Interviewer: What is the target, and where is its site?

Designer: It is a hemerythrin-like domain-containing protein from Pseudomonadota, and the site lies on the surface of its helices. All structures and binding changes here are computed predictions, not measurements.

Interviewer: The target sequence is: MDQTHNEFISLVNQLAESERDNFIRLFEQLVRHTHAHFESEGQLMELYRFPAIREHMDEHQRVLGELDRFAEKVARGSLAMGRDYVTNHLPGWFDLHARTMDSALAAHLKLHGNR

The starting binder, a nanobody, is: DVQLVESGGGLVQAGGSLRVSCAASGRTYYTRAMGWFRQAPGKEREFVAAIKLDSGSTYYADSVKGRFTISRDSAKNTVYLQMNSLKPEDTAVYYCAAAYFVLSSLIGRLDAYDYWGQGTQVTVSS

Here is the predicted structure of the unmutated complex.
Amino acid sequence: MDQTHNEFISLVNQLAESERDNFIRLFEQLVRHTHAHFESEGQLMELYRFPAIREHMDEHQRVLGELDRFAEKVARGSLAMGRDYVTNHLPGWFDLHARTMDSALAAHLKLHGNR
Amino acid sequence: DVQLVESGGGLVQAGGSLRVSCAASGRTYYTRAMGWFRQAPGKEREFVAAIKLDSGSTYYADSVKGRFTISRDSAKNTVYLQMNSLKPEDTAVYYCAAAYFVLSSLIGRLDAYDYWGQGTQVTVSS
């Protein structure tokens, strides 16, 4: 069970229902949380010698790049694109990413078993 | 784990120039900003300059604007601070800092940075 995954889901749900000032604050929290989460995933992937680590890190960089750009706009009060992203795109991506990462890690550990 | 190592400090006469460097190593893939802060004896650490690594956008404290230039070598994970027209007031230990994430409006805040180097001394004599 991943506490950071639960925190991510909670933040996304709060953002979906939030008004302007809460949205700005929560969006910054989401971006900061996502950066920390992906850094932790990178450490985990290196520790277990995850075979597709470069591809996963490239996907992390793409998502972080989008979030960083939206964070600047949201901080200036321009919310529409950031709201669309966290409402309509990010949750689906996150769900697929989490399932894909868990499945690939489990398969990797099965093949290399307790090393 | 990001390690930052500054170099290039030294003694220089007023009006002179000096370039300091900060090499980042370790888990740098997630680092989005790097910057320079300085601390003179008896004073608090203050912002000097920063660069956003994804966009290349640069930011400067008013006291150094027009005299200092921050730049990067993305191939080497290194940022530079070119300091021209140096004044005795620029004498300080210069610290490199790196952040996983920072809004441009907060780029000058000490608490926005996750990793720090040990500093390099710059001394400007009259």

Numbering runs sequentially along each chain, with no antibody scheme. The start has no reliably predicted pose. What does Y100I, in its CDR3 loop, do?

Designer: It outperforms the start in silico and becomes the running best. Binder Ile100 rests against target His35, Ala36 and Glu39, with a backbone hydrogen bond to His35. A compact aliphatic side chain may fit this helix better than a ring.

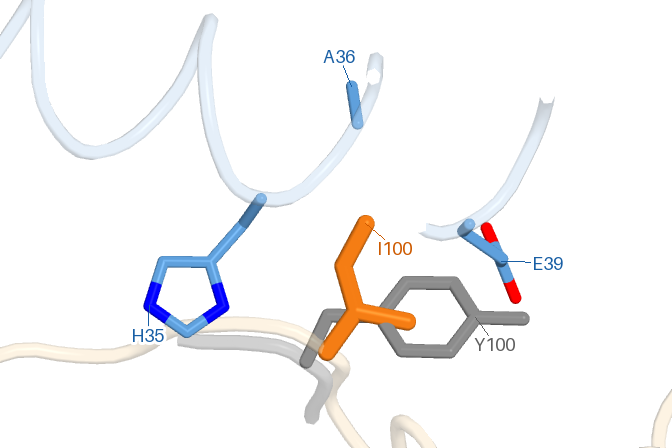
Y100I is shown with target His35, Ala36 and Glu39, the old side chain gray, the new one orange and target residues blue. The close-ups each come from a single predicted structure, whose polar contacts are dashed; the text counts only contacts that most of the models share.

Interviewer: And L106K, also in CDR3?

Designer: It is predicted to improve binding and is kept. Binder Leu106 has no consistent partner, whereas Lys106 forms a salt bridge with target Glu28. That pairing probably outweighs binder Phe101 losing contact with the same glutamate.

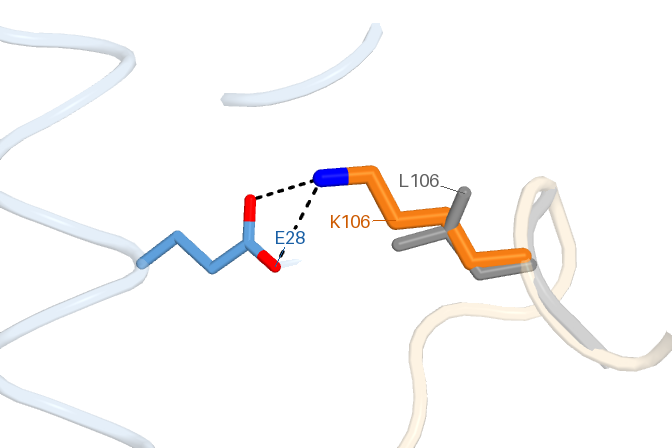
L106K is shown with target Glu28.

Interviewer: How about Y30W, in CDR1?

Designer: It underperforms the running best in silico and is dropped. Binder Tyr30 nestles among target Phe38, Glu39, Gly42, Met57, His60 and Leu64, hydrogen-bonding to His60. Tryptophan keeps the other neighbors but loses His60, suggesting that a larger ring cannot replace a well-placed hydroxyl.

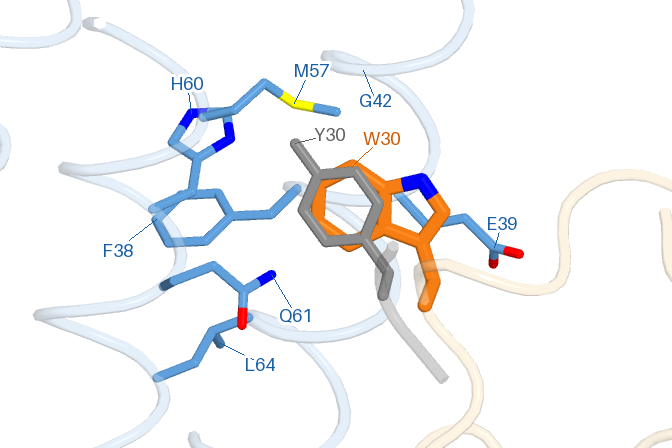
Y30W is shown with target residues including Phe38, Met57 and His60.

Interviewer: What about Y29D+Y115W, in CDR1 and CDR3?

Designer: The pair is predicted to be severely damaging and is discarded. In the running best, binder Tyr29 lies against target Met57 and Gln61, hydrogen-bonding to Asp58 and, through its backbone, Gln61. Binder Tyr115 hydrogen-bonds to target Glu39. The variant has no dependable pose. Aspartate might repel target Asp58, but either replacement could be responsible.

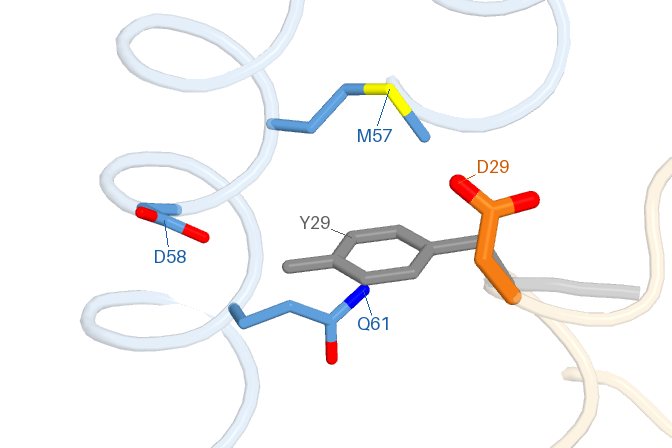
Y29D is overlaid on the earlier pose with target Met57, Asp58 and Gln61.

Interviewer: What happens with L103F, in CDR3?

Designer: Predicted binding is greatly impaired, so leucine stays. Binder Leu103 fits against target Glu28, Ala71, Glu72 and Ala75, while the variant cannot be placed with confidence. A rigid ring may be too bulky there.

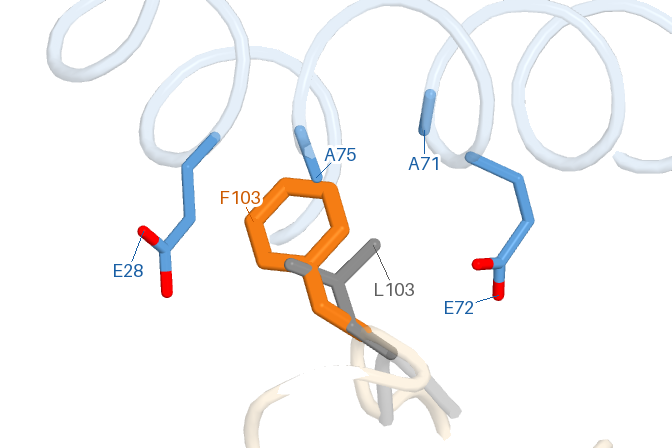
L103F is shown with target Glu28, Ala71, Glu72 and Ala75.

Interviewer: And Y30R?

Designer: It underperforms badly in silico and is rejected. No convincing pose remains. A flexible, charged arginine seems a poor substitute for the binder ring that covers target Phe38 and Met57.

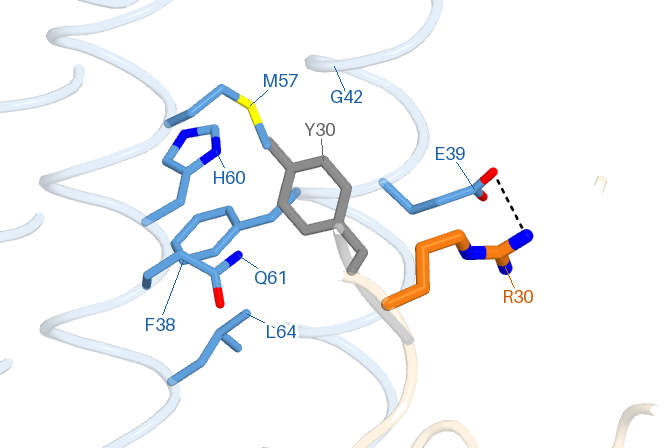
Y30R is shown with target residues including Phe38, Met57 and His60.

Interviewer: How does Y30F+Y115W fare?

Designer: This step is predicted to impair binding sharply, and neither replacement stays. Binder Phe30 retains only target Phe38 and Glu39, while binder Trp115 merely grazes Glu39, where tyrosine makes a hydrogen bond. Both replacements remove a hydroxyl, which may matter, but their effects cannot be separated.

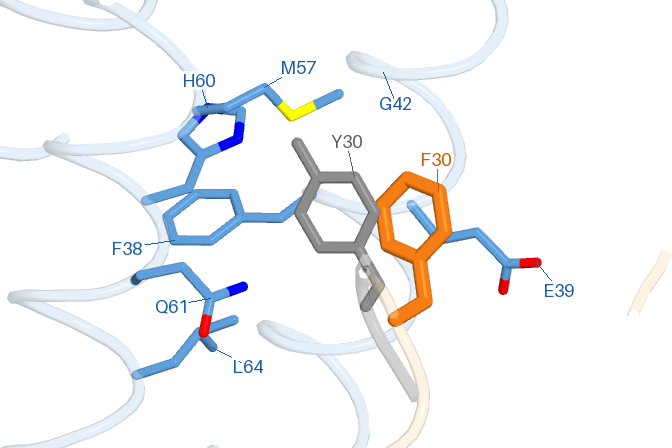
Y30F is shown with target residues including Phe38, Glu39 and His60.

Interviewer: What about Y29F+F101S, in CDR1 and CDR3?

Designer: It underperforms in silico and is set aside. Binder Phe29 still meets target Met57 and Gln61, but without tyrosine's hydrogen bonds. Binder Phe101 spans target Val31, Arg32, His35, Asp68 and Ala71, whereas little serine reaches only His35. Either loss could explain the result.

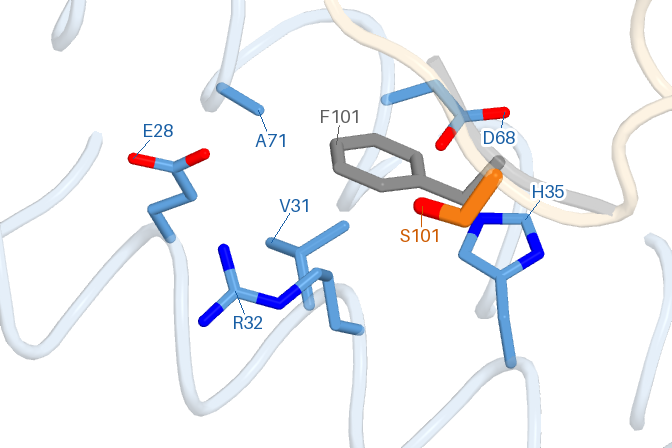
F101S is shown with target residues including Val31, His35 and Ala71.

Interviewer: And A112E+Y115D, both in CDR3?

Designer: The pair is predicted to be advantageous and joins the running best. Binder Ala112 has no lasting contact, but Glu112 forms a salt bridge with target Arg32, despite lying near the like-charged Glu28. Binder Asp115 gives up the hydrogen bond to target Glu39, and binder Phe101 loses target Asp68. The bridge plausibly compensates, though this step alone cannot assign credit.

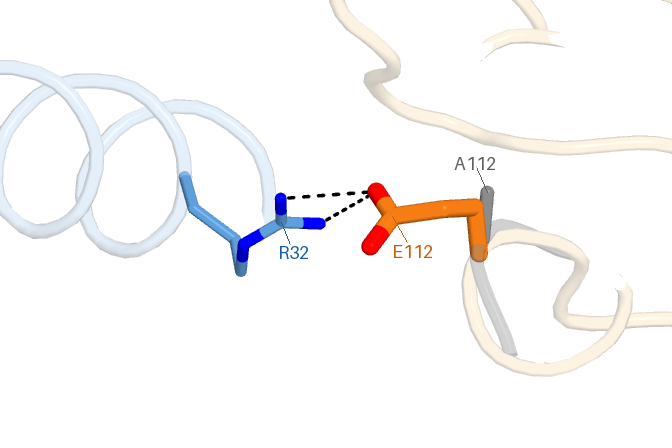
A112E is shown with target Arg32.

Interviewer: What does K52R, in CDR2, do?

Designer: It is predicted to be tolerated, with no clear gain, so lysine stays. Either side chain forms a salt bridge with target Glu72, suggesting that charge matters more than shape here. Binder Phe101 regains target Glu28 without evident benefit.

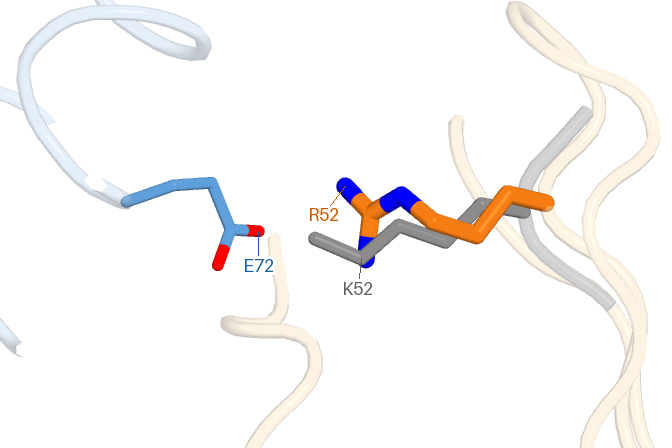
K52R is shown with target Glu72.

Interviewer: And I107V, in CDR3?

Designer: Predicted binding is essentially unchanged, and isoleucine remains. Neither side chain consistently touches the target, which probably explains why trimming a carbon matters little.

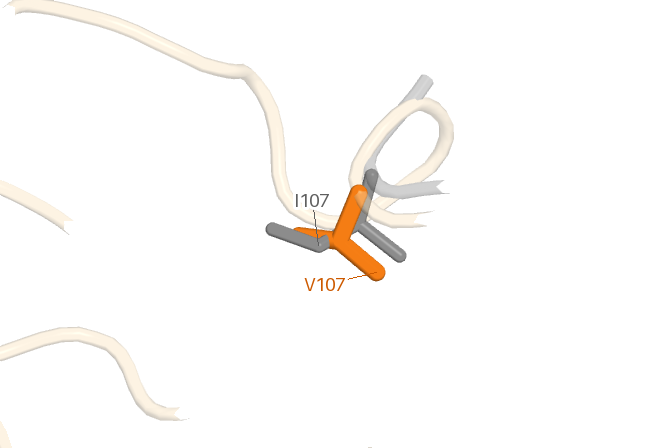
I107V is shown with no target residue close enough to draw.

Interviewer: What about the reversion D115Y?

Designer: It roughly matches the running best in silico, so aspartate stays. Binder Tyr115 restores the hydrogen bond to target Glu39, yet does no better than the unengaged aspartate. That points to A112E as the source of the earlier gain, and shows that an added hydrogen bond need not help.

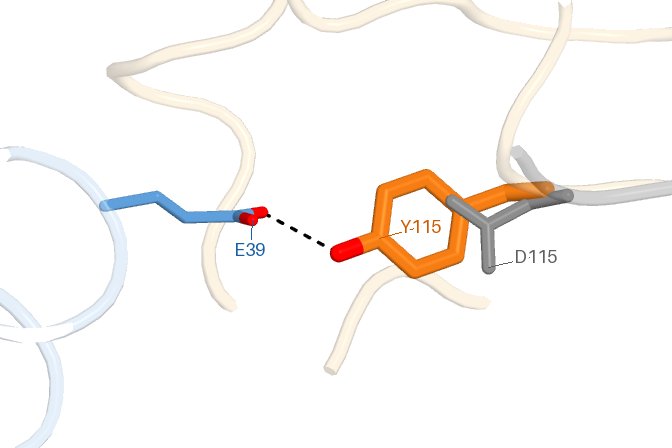
D115Y is shown with target Glu39.

Interviewer: How does K106N fare?

Designer: It is predicted to be highly damaging and is dropped. Binder Lys106 pairs with target Glu28, despite the positive target Arg32 nearby. With asparagine, no trustworthy pose emerges. Like the original leucine, it cannot form a salt bridge, which supports a role for the charge.

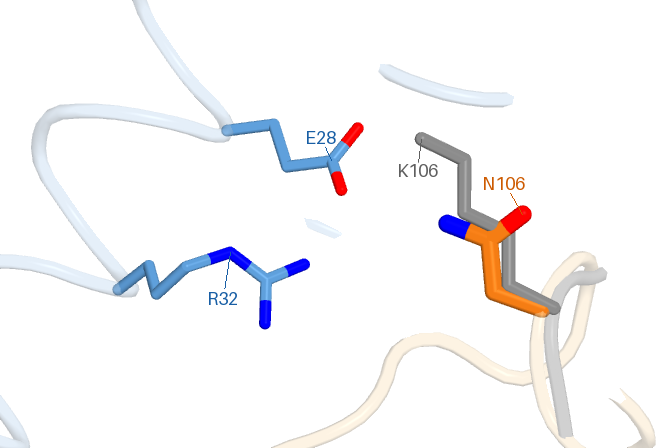
K106N is overlaid on the earlier pose with target Glu28 and Arg32.

Interviewer: And Y30R+K52E?

Designer: The combination underperforms by a wide margin in silico and is discarded. It has no reliable pose. Binder Tyr30, which now also hydrogen-bonds to the backbone of target Phe38, is gone, and binder Glu52 could repel target Glu72. Since Y30R alone already disrupts an earlier design, the cost of K52E is unknown.

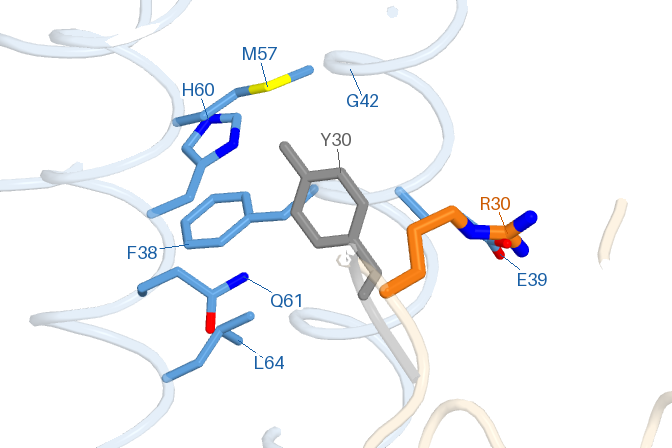
Y30R is overlaid on the earlier pose with target residues including Phe38, Met57 and His60.

Interviewer: What about Y29W+L103Y?

Designer: Together they are predicted to impair binding, and neither is kept. Binder Trp29 touches target Met57, Asp58 and Gln61 and keeps the backbone hydrogen bond, but loses the bond to Asp58. Binder Tyr103 loses leucine's contact with target Glu72. Elsewhere, binder Phe101 regains target Asp68 and binder Glu112 escapes target Glu28, apparently without making up the difference. Either larger ring could be at fault.

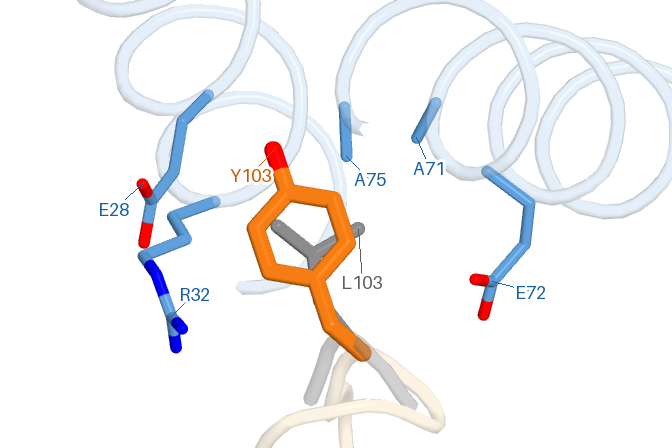
L103Y is shown with target Glu28, Arg32, Ala71, Glu72 and Ala75.

Interviewer: What does S104E, in CDR3, do?

Designer: It is predicted to be very damaging, so serine stays. Binder Ser104 hydrogen-bonds to target Glu72 through both backbone and side chain. Glutamate finds no stable partner, the pose moves, and binder Tyr30 loses target Met57. A longer, negative side chain is probably repelled by the carboxylate that serine engages.

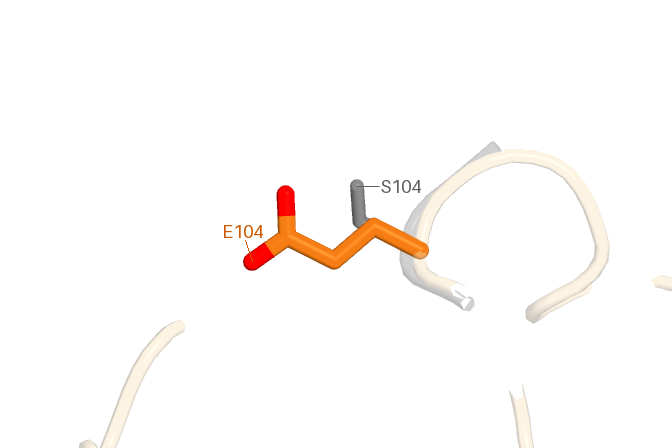
S104E is shown with the old binder overlaid on the new pose and no target residue close enough to draw.

Interviewer: Which design is best overall?

Designer: The one carrying Y100I+L106K+A112E+Y115D. It far outperforms the start in silico, though its predicted interface is only moderately confident. Its sequence is: DVQLVESGGGLVQAGGSLRVSCAASGRTYYTRAMGWFRQAPGKEREFVAAIKLDSGSTYYADSVKGRFTISRDSAKNTVYLQMNSLKPEDTAVYYCAAAIFVLSSKIGRLDEYDDWGQGTQVTVSS

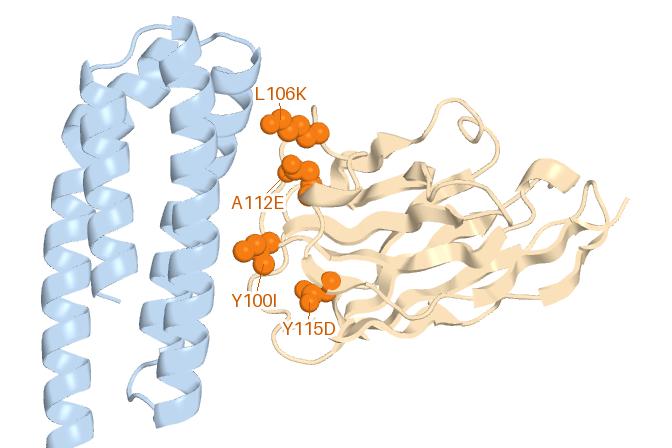
The final complex shows the target in pale blue and the binder in pale orange, with side chains that differ from the start as orange spheres.

Interviewer: What does this target want from a binder?

Designer: The predictions favor closely fitted side chains flanked by complementary charges. In CDR1, they favor binder Tyr29 and Tyr30, which combine ring packing with hydrogen bonds to target Asp58 and His60, respectively. In CDR3, they favor aliphatic Ile100 against target His35 and Ala36, and Leu103 against target Ala71 and Ala75. Binder Phe101 probably needs its broad ring, though, like Tyr29, it is only replaced as part of a pair. Small, polar Ser104 on the binder suits target Glu72.

For charges, they favor binder Lys106 opposite target Glu28, binder Glu112 opposite target Arg32, and lysine or arginine at binder position 52 opposite target Glu72. Binder Arg27 and Arg32 also form salt bridges, with target Glu46 and Asp68 respectively, but their importance is untested. Binder position 107 accepts isoleucine or valine, and 115 aspartate or tyrosine. The predictions argue against replacing the binder's Tyr30, putting a ring at 103, making 104 acidic, or removing the positive charge at 106.